The target was a type 1 pili tip component from Plasticicumulans lactativorans, possibly a single domain of it: MDIRELLHRWQASGADQAPAEKMVVHLSLHDVARVAALADLFPTKTPAAIAAELLSAALDQVEAAFPYVQGQRVIAEDEQGDPIYEDAGLTPRFIDLTKQHSNRLRASRQAGA

The starting design was a 90-residue minibinder: GEEEDEESEEEKAELKMELKGALLVLKYYLDWYKEEGLESKKVDFLVSQAQSMIRRNGFGKMSKKEIKKIIKLAQKAIKEIRKEIKKAEQ

Backbone model:
């Protein structure tokens, strides 16, 4: 998600929701102060919600920053018959690992319920 | 003109690589989305728009503007798929 889009959503959105999973992080004083300032500017959001949404937007940008590395295997063709080669970079592994961890976390949560 | 033709072809080649990458990311997320059993009219619409633009022109004949628009449609579709997966994870 683009940071500009995120700011627009904070202006338009009223509801705040807590994340489903917890991760403990230690932030610099400066970062905590900036998150608190954002919460003052957008009072319908808690500092925790802002931090969670910023992390989500940053993870989207990390994923988008992985370069496509053209591999050797053709895995698709466009409408004109041009080959689309597999990505030999990190993107397919990152997405697959994300899915595996999603499945693991959901299975762990349901087993505890 | 002629200067635009040479620089335009190099820029188009780079954009075509970016488009192929974006379409692959979209393919990977669509596969996950389908495994989750999710359905979204907005996702269907965005994917259909991107496919229609590719079918109409083909990669070889698309302008830089058209390639950039398809990349944006693919990115919007990926964003919507992530949103639906996140809802399902809650």
């Amino acid at each position: 998600m683009d940071i500009r889009e995120l700011l627009h959503r904070w202006q338009a959105s009223g509801a705040d929701q807590a994340p489903a999973e917890k991760m403990v992080v230690h932030l610099s004083l400066h970062d905590v102060a900036r998150v608190a300032a954002l919460a003052d500017l957008f009072p319908t959001k808690t500092p925790a919600a802002i931090a969670a949404e910023l992390l989500s937007a940053a993870l989207d940008q990390v994923e988008a920053a992985f370069p496509y590395v053209q591999g050797q295997r053709v895995i698709a063709e466009d409408e004109q018959g041009d080959p689309i080669y597999e990505d030999a970079g990190l993107t397919p592994r990152f997405i697959d690992l994300t899915k595996q961890h999603s499945n693991r976390l959901r299975a762990s949560r349901q087993a505890g319920a | 003109g002629e200067e635009e033709d040479e620089e335009s072809e190099e820029e188009k080649a780079e954009l075509k690589m970016e488009l192929k990458g974006a379409l692959l990311v979209l393919k990977y997320y669509l596969d996950w989305y389908k495994e989750e059993g999710l359905e979204s009219k907005k996702v269907d619409f965005l994917v259909s728009q991107a496919q229609s633009m590719i079918r109409r022109n083909g990669f070889g004949k698309m302008s830089k503007k058209e390639i950039k628009k398809i990349i944006k449609l693919a990115q919007k579709a990926i964003k919507e798929i992530r949103k639906e997966i996140k809802k399902a994870e809650q």

The site combined nonpolar and charged surfaces. One target helix presented Pro92 and Ile95, followed by Asp96, Thr98, Lys99, Ser102, Arg106 and Arg109. Other helices supplied the acidic Glu5, Asp60 and Glu63, while loops and strands contributed Tyr68, Ile75, Asp78 and Ile84. The binder met this surface with its first and third helices and the loop residue Phe59.

Nothing was measured in a laboratory: the structures were predicted, and each effect was judged by how a model scored the interface. Every mutant was built on and compared with the baseline, the best design up to that point.

## Mutant 1: positions 35 and 36

With glutamine in place of Glu35 and aspartate in place of Glu36, the mutant scored below the starting design. These glutamates on the binder's first helix had formed salt bridges with the target's Lys99 and Arg106, respectively. Glutamine has no charge and aspartate has a shorter reach, so both pairings may have suffered. The model could not place the mutant reliably, however, and its new contacts were unknown.

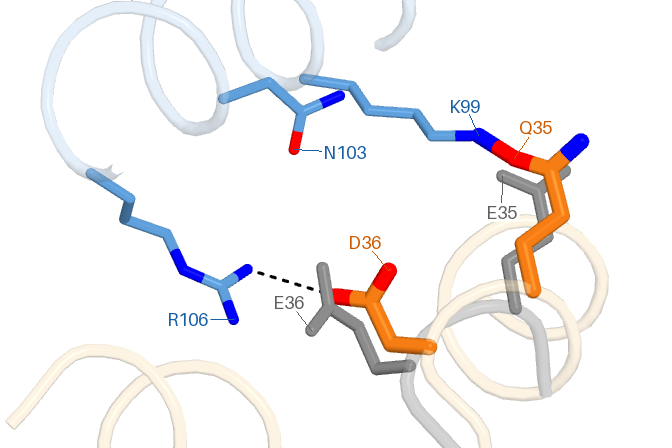
Glutamine in place of Glu35 and aspartate in place of Glu36 near target Lys99, Asn103 and Arg106, with old side chains gray, new ones orange and target residues blue. Only one of the repeated predictions is pictured each time, with dashes for its possible hydrogen bonds; the description keeps to bonds found in a majority of the models.

## Mutant 2: positions 12, 25, 36 and 82

Serine in place of Lys12, isoleucine in place of Val25, leucine in place of Glu36 and glutamine in place of Arg82 gave a score far below the baseline. No dependable binding arrangement emerged. Lys12 had made no lasting contact, and Val25 had only grazed the target's Thr91 and Ile95. Glu36, by contrast, had paired with target Arg106, and Arg82, on the third helix, with target Asp60 and Glu63. Losing those charges was the likelier cause, though neither was tested alone.

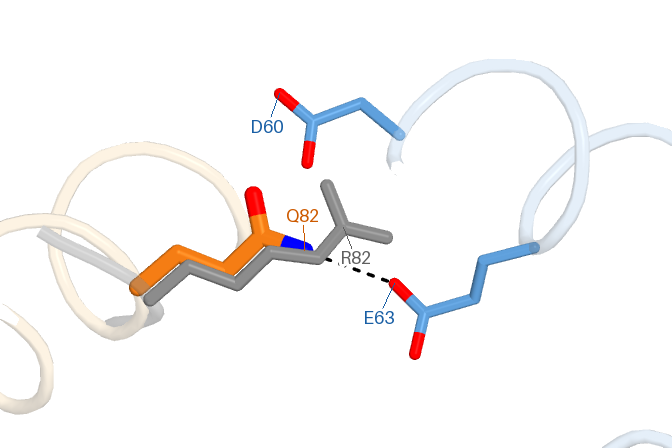
Glutamine in place of Arg82, with target Asp60 and Glu63.

## Mutant 3: positions 28 and 35

Valine in place of Tyr28 and phenylalanine in place of Glu35 were predicted to destabilize the complex severely, and the binder's position became uncertain. Tyr28 had rested against the target's Pro92 and Ile95, a surface that the short valine might struggle to reach. Phenylalanine could not reproduce the salt bridge from Glu35 to target Lys99. Either loss could have contributed.

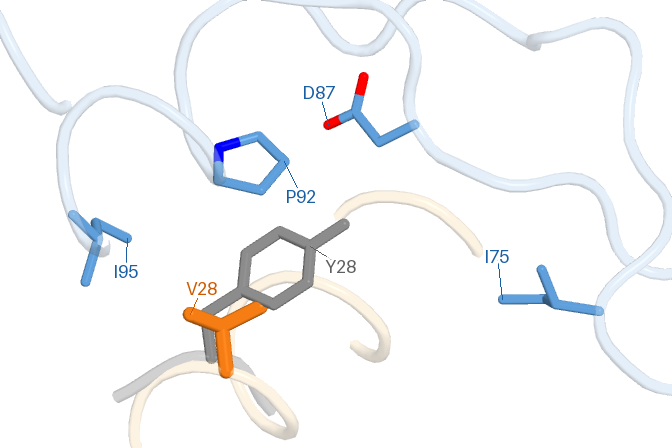
Valine in place of Tyr28, with target Ile75, Asp87, Pro92 and Ile95.

## Mutant 4: position 28

Arginine in place of Tyr28, on its own, scored above the baseline. Like tyrosine, it packed against the target's Pro92 and Ile95, and it added a salt bridge to target Asp96. Arginine carries a positive group at the end of a long hydrocarbon stem, which apparently suited a nonpolar patch with an acid at its edge. This mutant became the baseline.

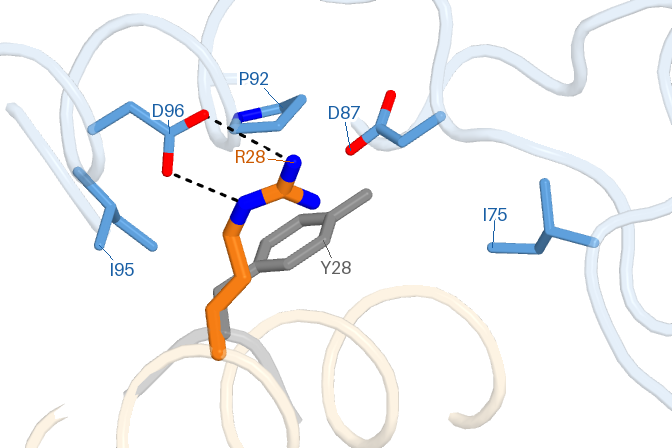
Arginine in place of Tyr28, with target Ile75, Asp87, Pro92, Ile95 and Asp96.

## Mutant 5: positions 24, 36, 82 and 86

This mutant carried asparagine in place of Leu24, arginine in place of Glu36, asparagine in place of Arg82 and valine in place of Lys86, and it fell far below the baseline. Leu24 had lain against the target's Tyr68 and Ile84, poor partners for a polar amide. Position 36 now had the same charge as its former target partner, Arg106. Asn82 lacked the charge to pair with target Asp60 and Glu63, and Val86 could not keep the lysine's hydrogen bond to target Ser56. Without a trustworthy model of the complex, these remained unseparated possibilities.

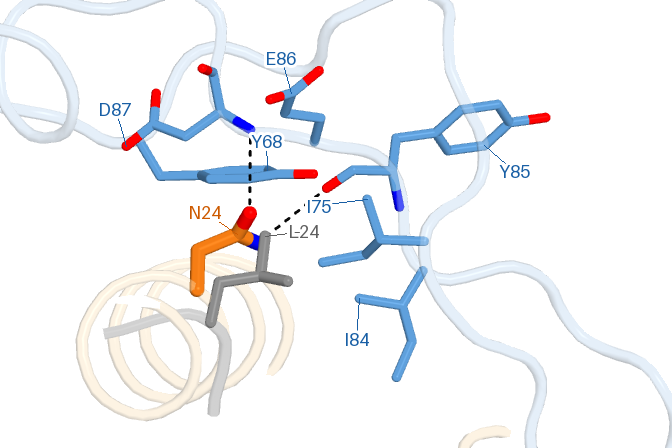
Asparagine in place of Leu24, with target Tyr68, Ile75, Ile84, Tyr85, Glu86 and Asp87.

## Mutant 6: positions 25, 64, 82 and 89

Alanine in place of Val25, arginine in place of Lys64, lysine in place of Arg82 and leucine in place of Glu89 were together predicted to stabilize the complex. Position 25 stayed at the margin of the interface, and position 64 stayed out of it. Lys82 preserved the salt bridges to target Asp60 and Glu63. Leu89 exchanged the glutamate's hydrogen bond to target Ser102 for packing there, while still lying against Arg106 and keeping a backbone hydrogen bond to Arg109.

Elsewhere, the binder's Lys20 gained packing on target Tyr68, and its Arg28 on target Asp96. Binder Leu24 lost its packing on target Ile84, and binder Lys86 its hydrogen bond to target Ser56. No single substitution could be credited, and all four entered the baseline.

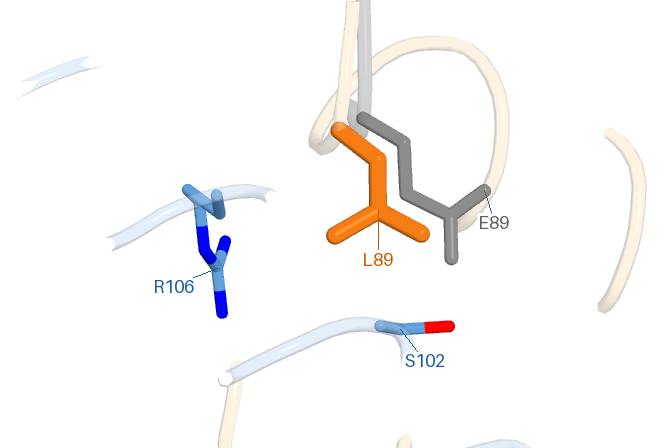
Leucine in place of Glu89, with target Ser102 and Arg106.

## Mutant 7: positions 86 and 89

Leucine in place of Lys86 and tryptophan in place of Leu89 lowered the score. Lys86 had only brushed the target's Ser56, and leucine made no lasting contact. Trp89 still leaned on target Arg106, but lost the packing on Ser102 and the backbone hydrogen bond to Arg109. The large ring may have fitted this end of the third helix poorly, although an effect of Leu86 could not be excluded.

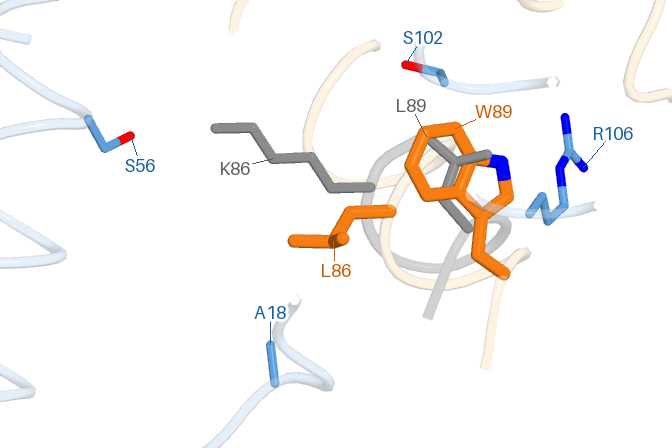
Tryptophan in place of Leu89 and leucine in place of Lys86, with target Ala18, Ser56, Ser102 and Arg106.

## Mutant 8: positions 32, 36, 55 and 82

A large destabilization was predicted for tyrosine in place of Trp32, aspartate in place of Glu36, glycine in place of Arg55 and tyrosine in place of Lys82. The model found no convincing placement. Trp32 had covered the target's Thr98, Lys99 and Ser102, and Glu36 had reached Arg106; both replacements were smaller. Tyr82 offered no charge to target Asp60 and Glu63. Arg55 had only skimmed target Glu79, but glycine might have loosened the binder's second helix.

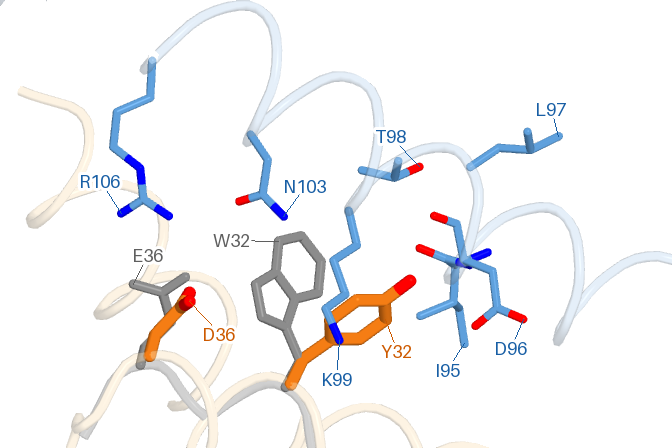
Tyrosine in place of Trp32 and aspartate in place of Glu36, with the mutant laid onto the earlier design's pose beside target Ile95, Asp96, Leu97, Thr98, Lys99, Asn103 and Arg106.

## Mutant 9: positions 24 and 59

The mutant with alanine in place of Leu24 and tryptophan in place of Phe59 scored below the baseline. Leucine had packed on the target's Tyr68 and Ile75, which alanine scarcely reached. Trp59 kept the phenylalanine's contacts with target Asp78 and Ile84, and added packing on Asp82 and a hydrogen bond to Asp78. The lost packing at position 24 may have outweighed these additions, or the larger ring may have carried a cost of its own.

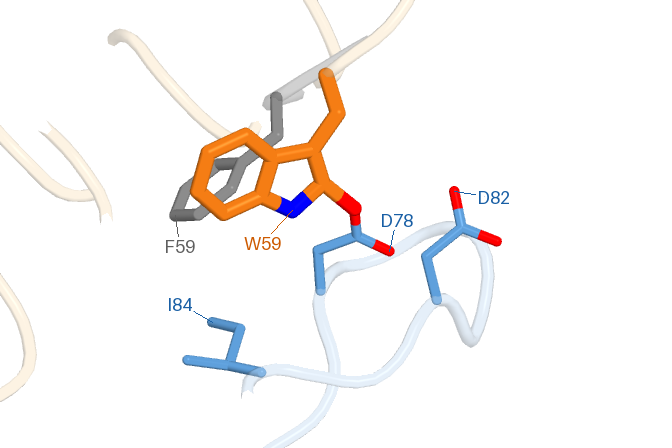
Tryptophan in place of Phe59, with target Asp78, Asp82 and Ile84.

## Mutant 10: position 28

Alanine in place of Arg28 was predicted to destabilize the complex. It retained contact with the target's Ile95 but lost Pro92 and Asp96, including the salt bridge. This lone substitution showed that the arginine side chain contributed to the score, probably through both reach and charge.

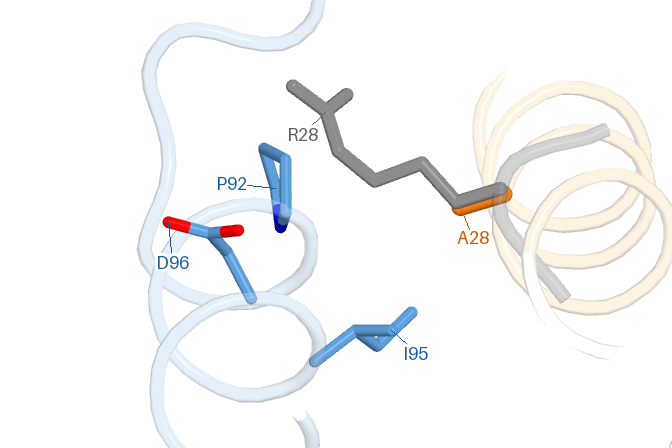
Alanine in place of Arg28, with target Pro92, Ile95 and Asp96.

## Mutant 11: positions 20 and 28

Leucine in place of Lys20, combined with tyrosine in place of Arg28, came in below the baseline. Leucine packed on the target's Tyr68 as lysine had. Tyrosine covered target Pro92 and Ile95 but gave up the interaction with Asp96. Since this reversed the substitution of mutant 4, position 28 was the more probable source of the decline.

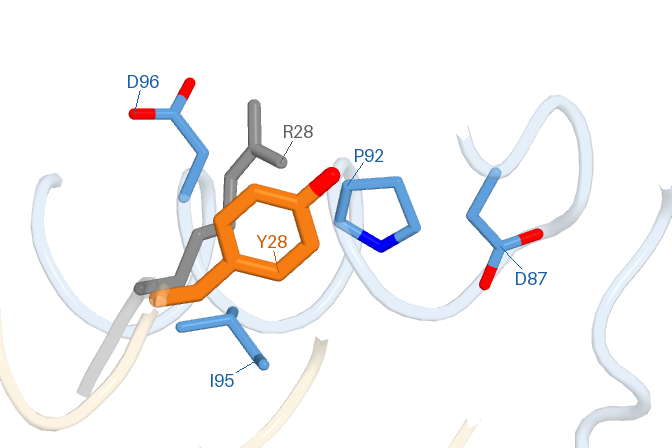
Tyrosine in place of Arg28, with target Asp87, Pro92, Ile95 and Asp96.

## Mutant 12: position 24

Tryptophan in place of Leu24 scored below the baseline. The ring kept contact with the target's Ile75 and extended to Glu86, Asp87 and Pro92, but no longer packed on Tyr68. The binder's nearby Arg28 also lost its packing on target Asp96. The extra bulk seemed to trade a good nonpolar fit for a partly acidic surface while disturbing a neighbor.

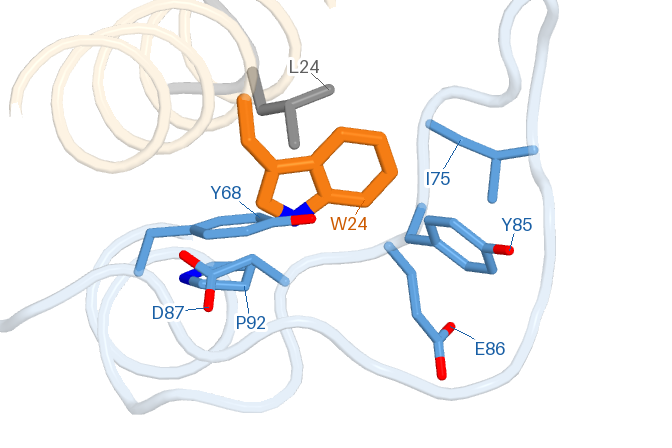
Tryptophan in place of Leu24, with target Tyr68, Ile75, Tyr85, Glu86, Asp87 and Pro92.

## Mutant 13: positions 28 and 29

With tyrosine in place of Arg28 and lysine in place of Tyr29, the score dropped far below the baseline. Tyr28 packed on the target's Asp87, Pro92 and Ile95, without the salt bridge to Asp96. Tyr29 had packed on target Glu63 and Ile95 and hydrogen-bonded to Glu63. Lysine kept the Ile95 contact and formed a salt bridge with Glu63, but no longer packed against it. The fall exceeded that of mutant 11, which also carried Tyr28, suggesting that the new charge pair was a poor substitute for the ring at position 29.

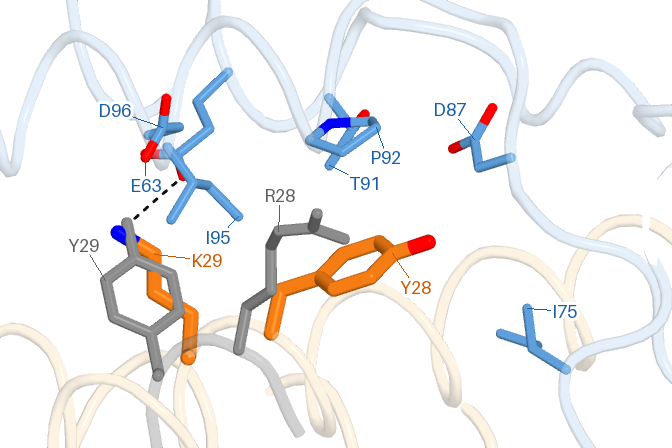
Tyrosine in place of Arg28 and lysine in place of Tyr29, with target Glu63, Ile75, Asp87, Thr91, Pro92, Ile95 and Asp96.

## Mutant 14: positions 20 and 54

Isoleucine in place of Lys20 and leucine in place of Ile54 raised the score above the baseline. Position 20 still packed on the target's Tyr68, and position 54, on the second helix, still only grazed target Glu79, so the contacts did not explain the gain. A nonpolar side chain may have suited the tyrosine ring better; if so, any such benefit from leucine in mutant 11 had been masked by the loss of Arg28. Both substitutions were carried forward.

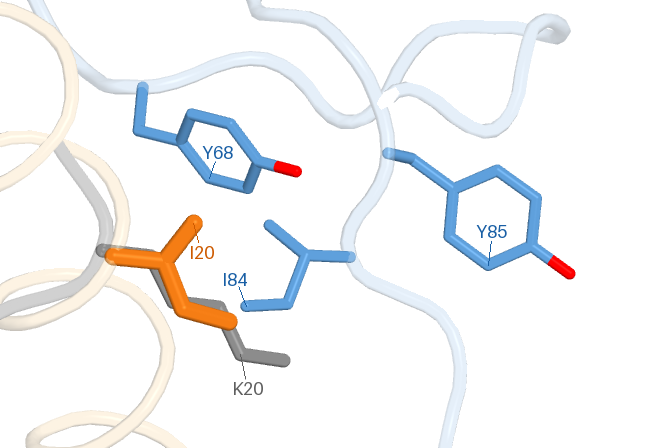
Isoleucine in place of Lys20, with target Tyr68, Ile84 and Tyr85.

## Mutant 15: position 53

Glutamate in place of Met53 left the score essentially level. Neither side chain at this second-helix position made sustained contact with the target, which probably explained why a new charge mattered so little. The baseline kept methionine.

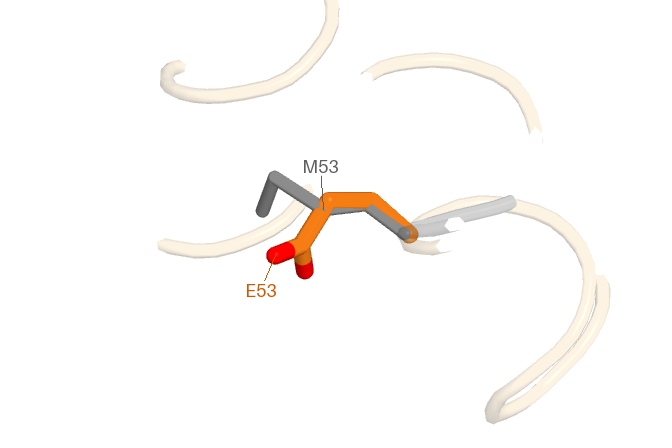
Glutamate in place of Met53, with no target residue close enough to be drawn.

## Mutant 16: positions 32 and 90

Tyrosine in place of Trp32 and glutamate in place of Gln90 were predicted to destabilize the complex. Tryptophan had spanned the target's Thr98, Lys99 and Ser102, whereas tyrosine packed only on Lys99. The binder's last residue touched the target only lightly in either form, so the smaller ring at position 32 was the likelier cause.

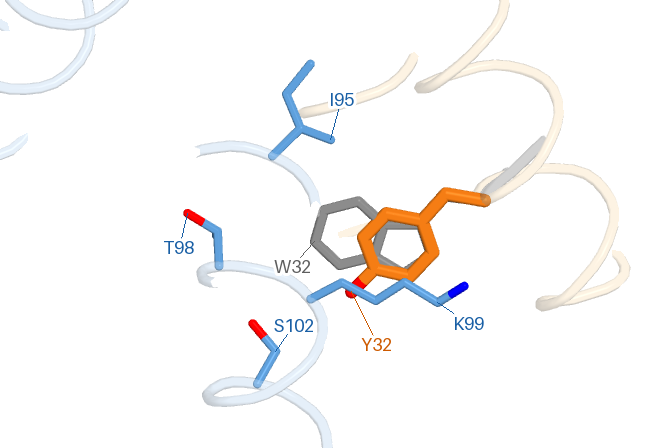
Tyrosine in place of Trp32, with target Ile95, Thr98, Lys99 and Ser102.

## Mutant 17: positions 28, 59, 82 and 88

Phenylalanine in place of Arg28, glutamate in place of Phe59, isoleucine in place of Lys82 and isoleucine in place of Ala88 scored far below the baseline. Phe28 held on to the target's Ile95 but lost Pro92 and Asp96. Glu59 gave up the packing on target Asp78 and Ile84, perhaps repelled by the aspartate, and merely brushed Gln80. Ile82 lost the salt bridges to target Asp60 and Glu63, while position 88 remained marginal beside target Arg106. Losses in several regions at once plausibly accounted for the size of the drop.

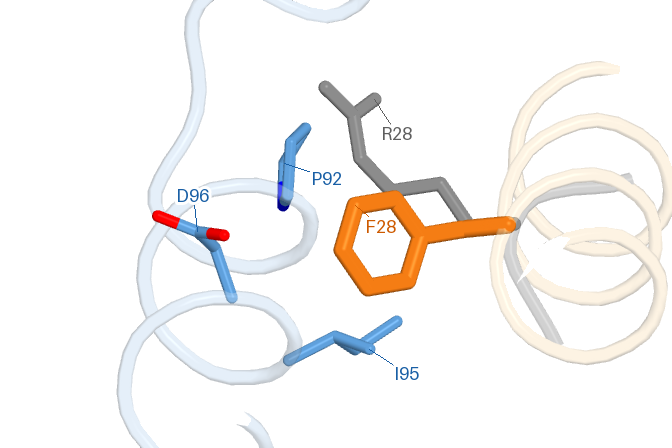
Phenylalanine in place of Arg28, with target Pro92, Ile95 and Asp96.

## What the target favored

The best design was mutant 14: GEEEDEESEEEKAELKMELIGALLALKRYLDWYKEEGLESKKVDFLVSQAQSMLRRNGFGKMSRKEIKKIIKLAQKAIKEIKKEIKKALQ

It differed from the start by Ile20, Ala25, Arg28, Leu54, Arg64, Lys82 and Leu89. It scored far above the starting design, and its interface was predicted with confidence.

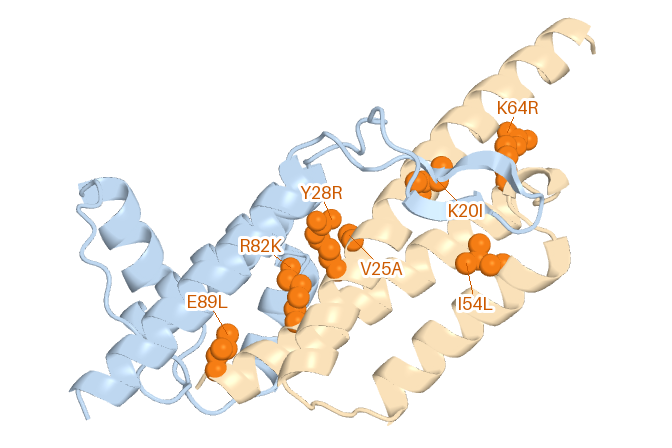
The final complex, with the target pale blue, the binder pale orange and the side chains that differ from the start as orange spheres.

The predictions favored a first helix that matched the target's alternation of nonpolar and charged surfaces. The clearest preference was for arginine at binder position 28, lying across target Pro92 and Ile95 and pairing with Asp96. The best design also placed Met17, Ile20 and a medium-sized Leu24 against target Tyr68, Tyr29 against target Glu63 and Ile95, and the broad ring of Trp32 over target Thr98, Lys99 and Ser102. Its glutamates at 35 and 36 answered target Lys99 and Arg106.

On the third helix, the predictions favored a positive side chain at 82, facing target Asp60 and Glu63, and leucine over tryptophan at 89. Binder Lys79 paired with target Glu5 but was never varied, and the loop's Phe59 covered target Asp78 and Ile84.

Substitutions tested alone argued against alanine or tyrosine at 28 and tryptophan at 24. Combined substitutions argued, less directly, against a small or polar residue at 24, lysine at 29, a smaller ring at 32, an acid at 59, and removal of the charge at 35, 36 or 82. Reaching more target residues did not by itself improve the predicted binding.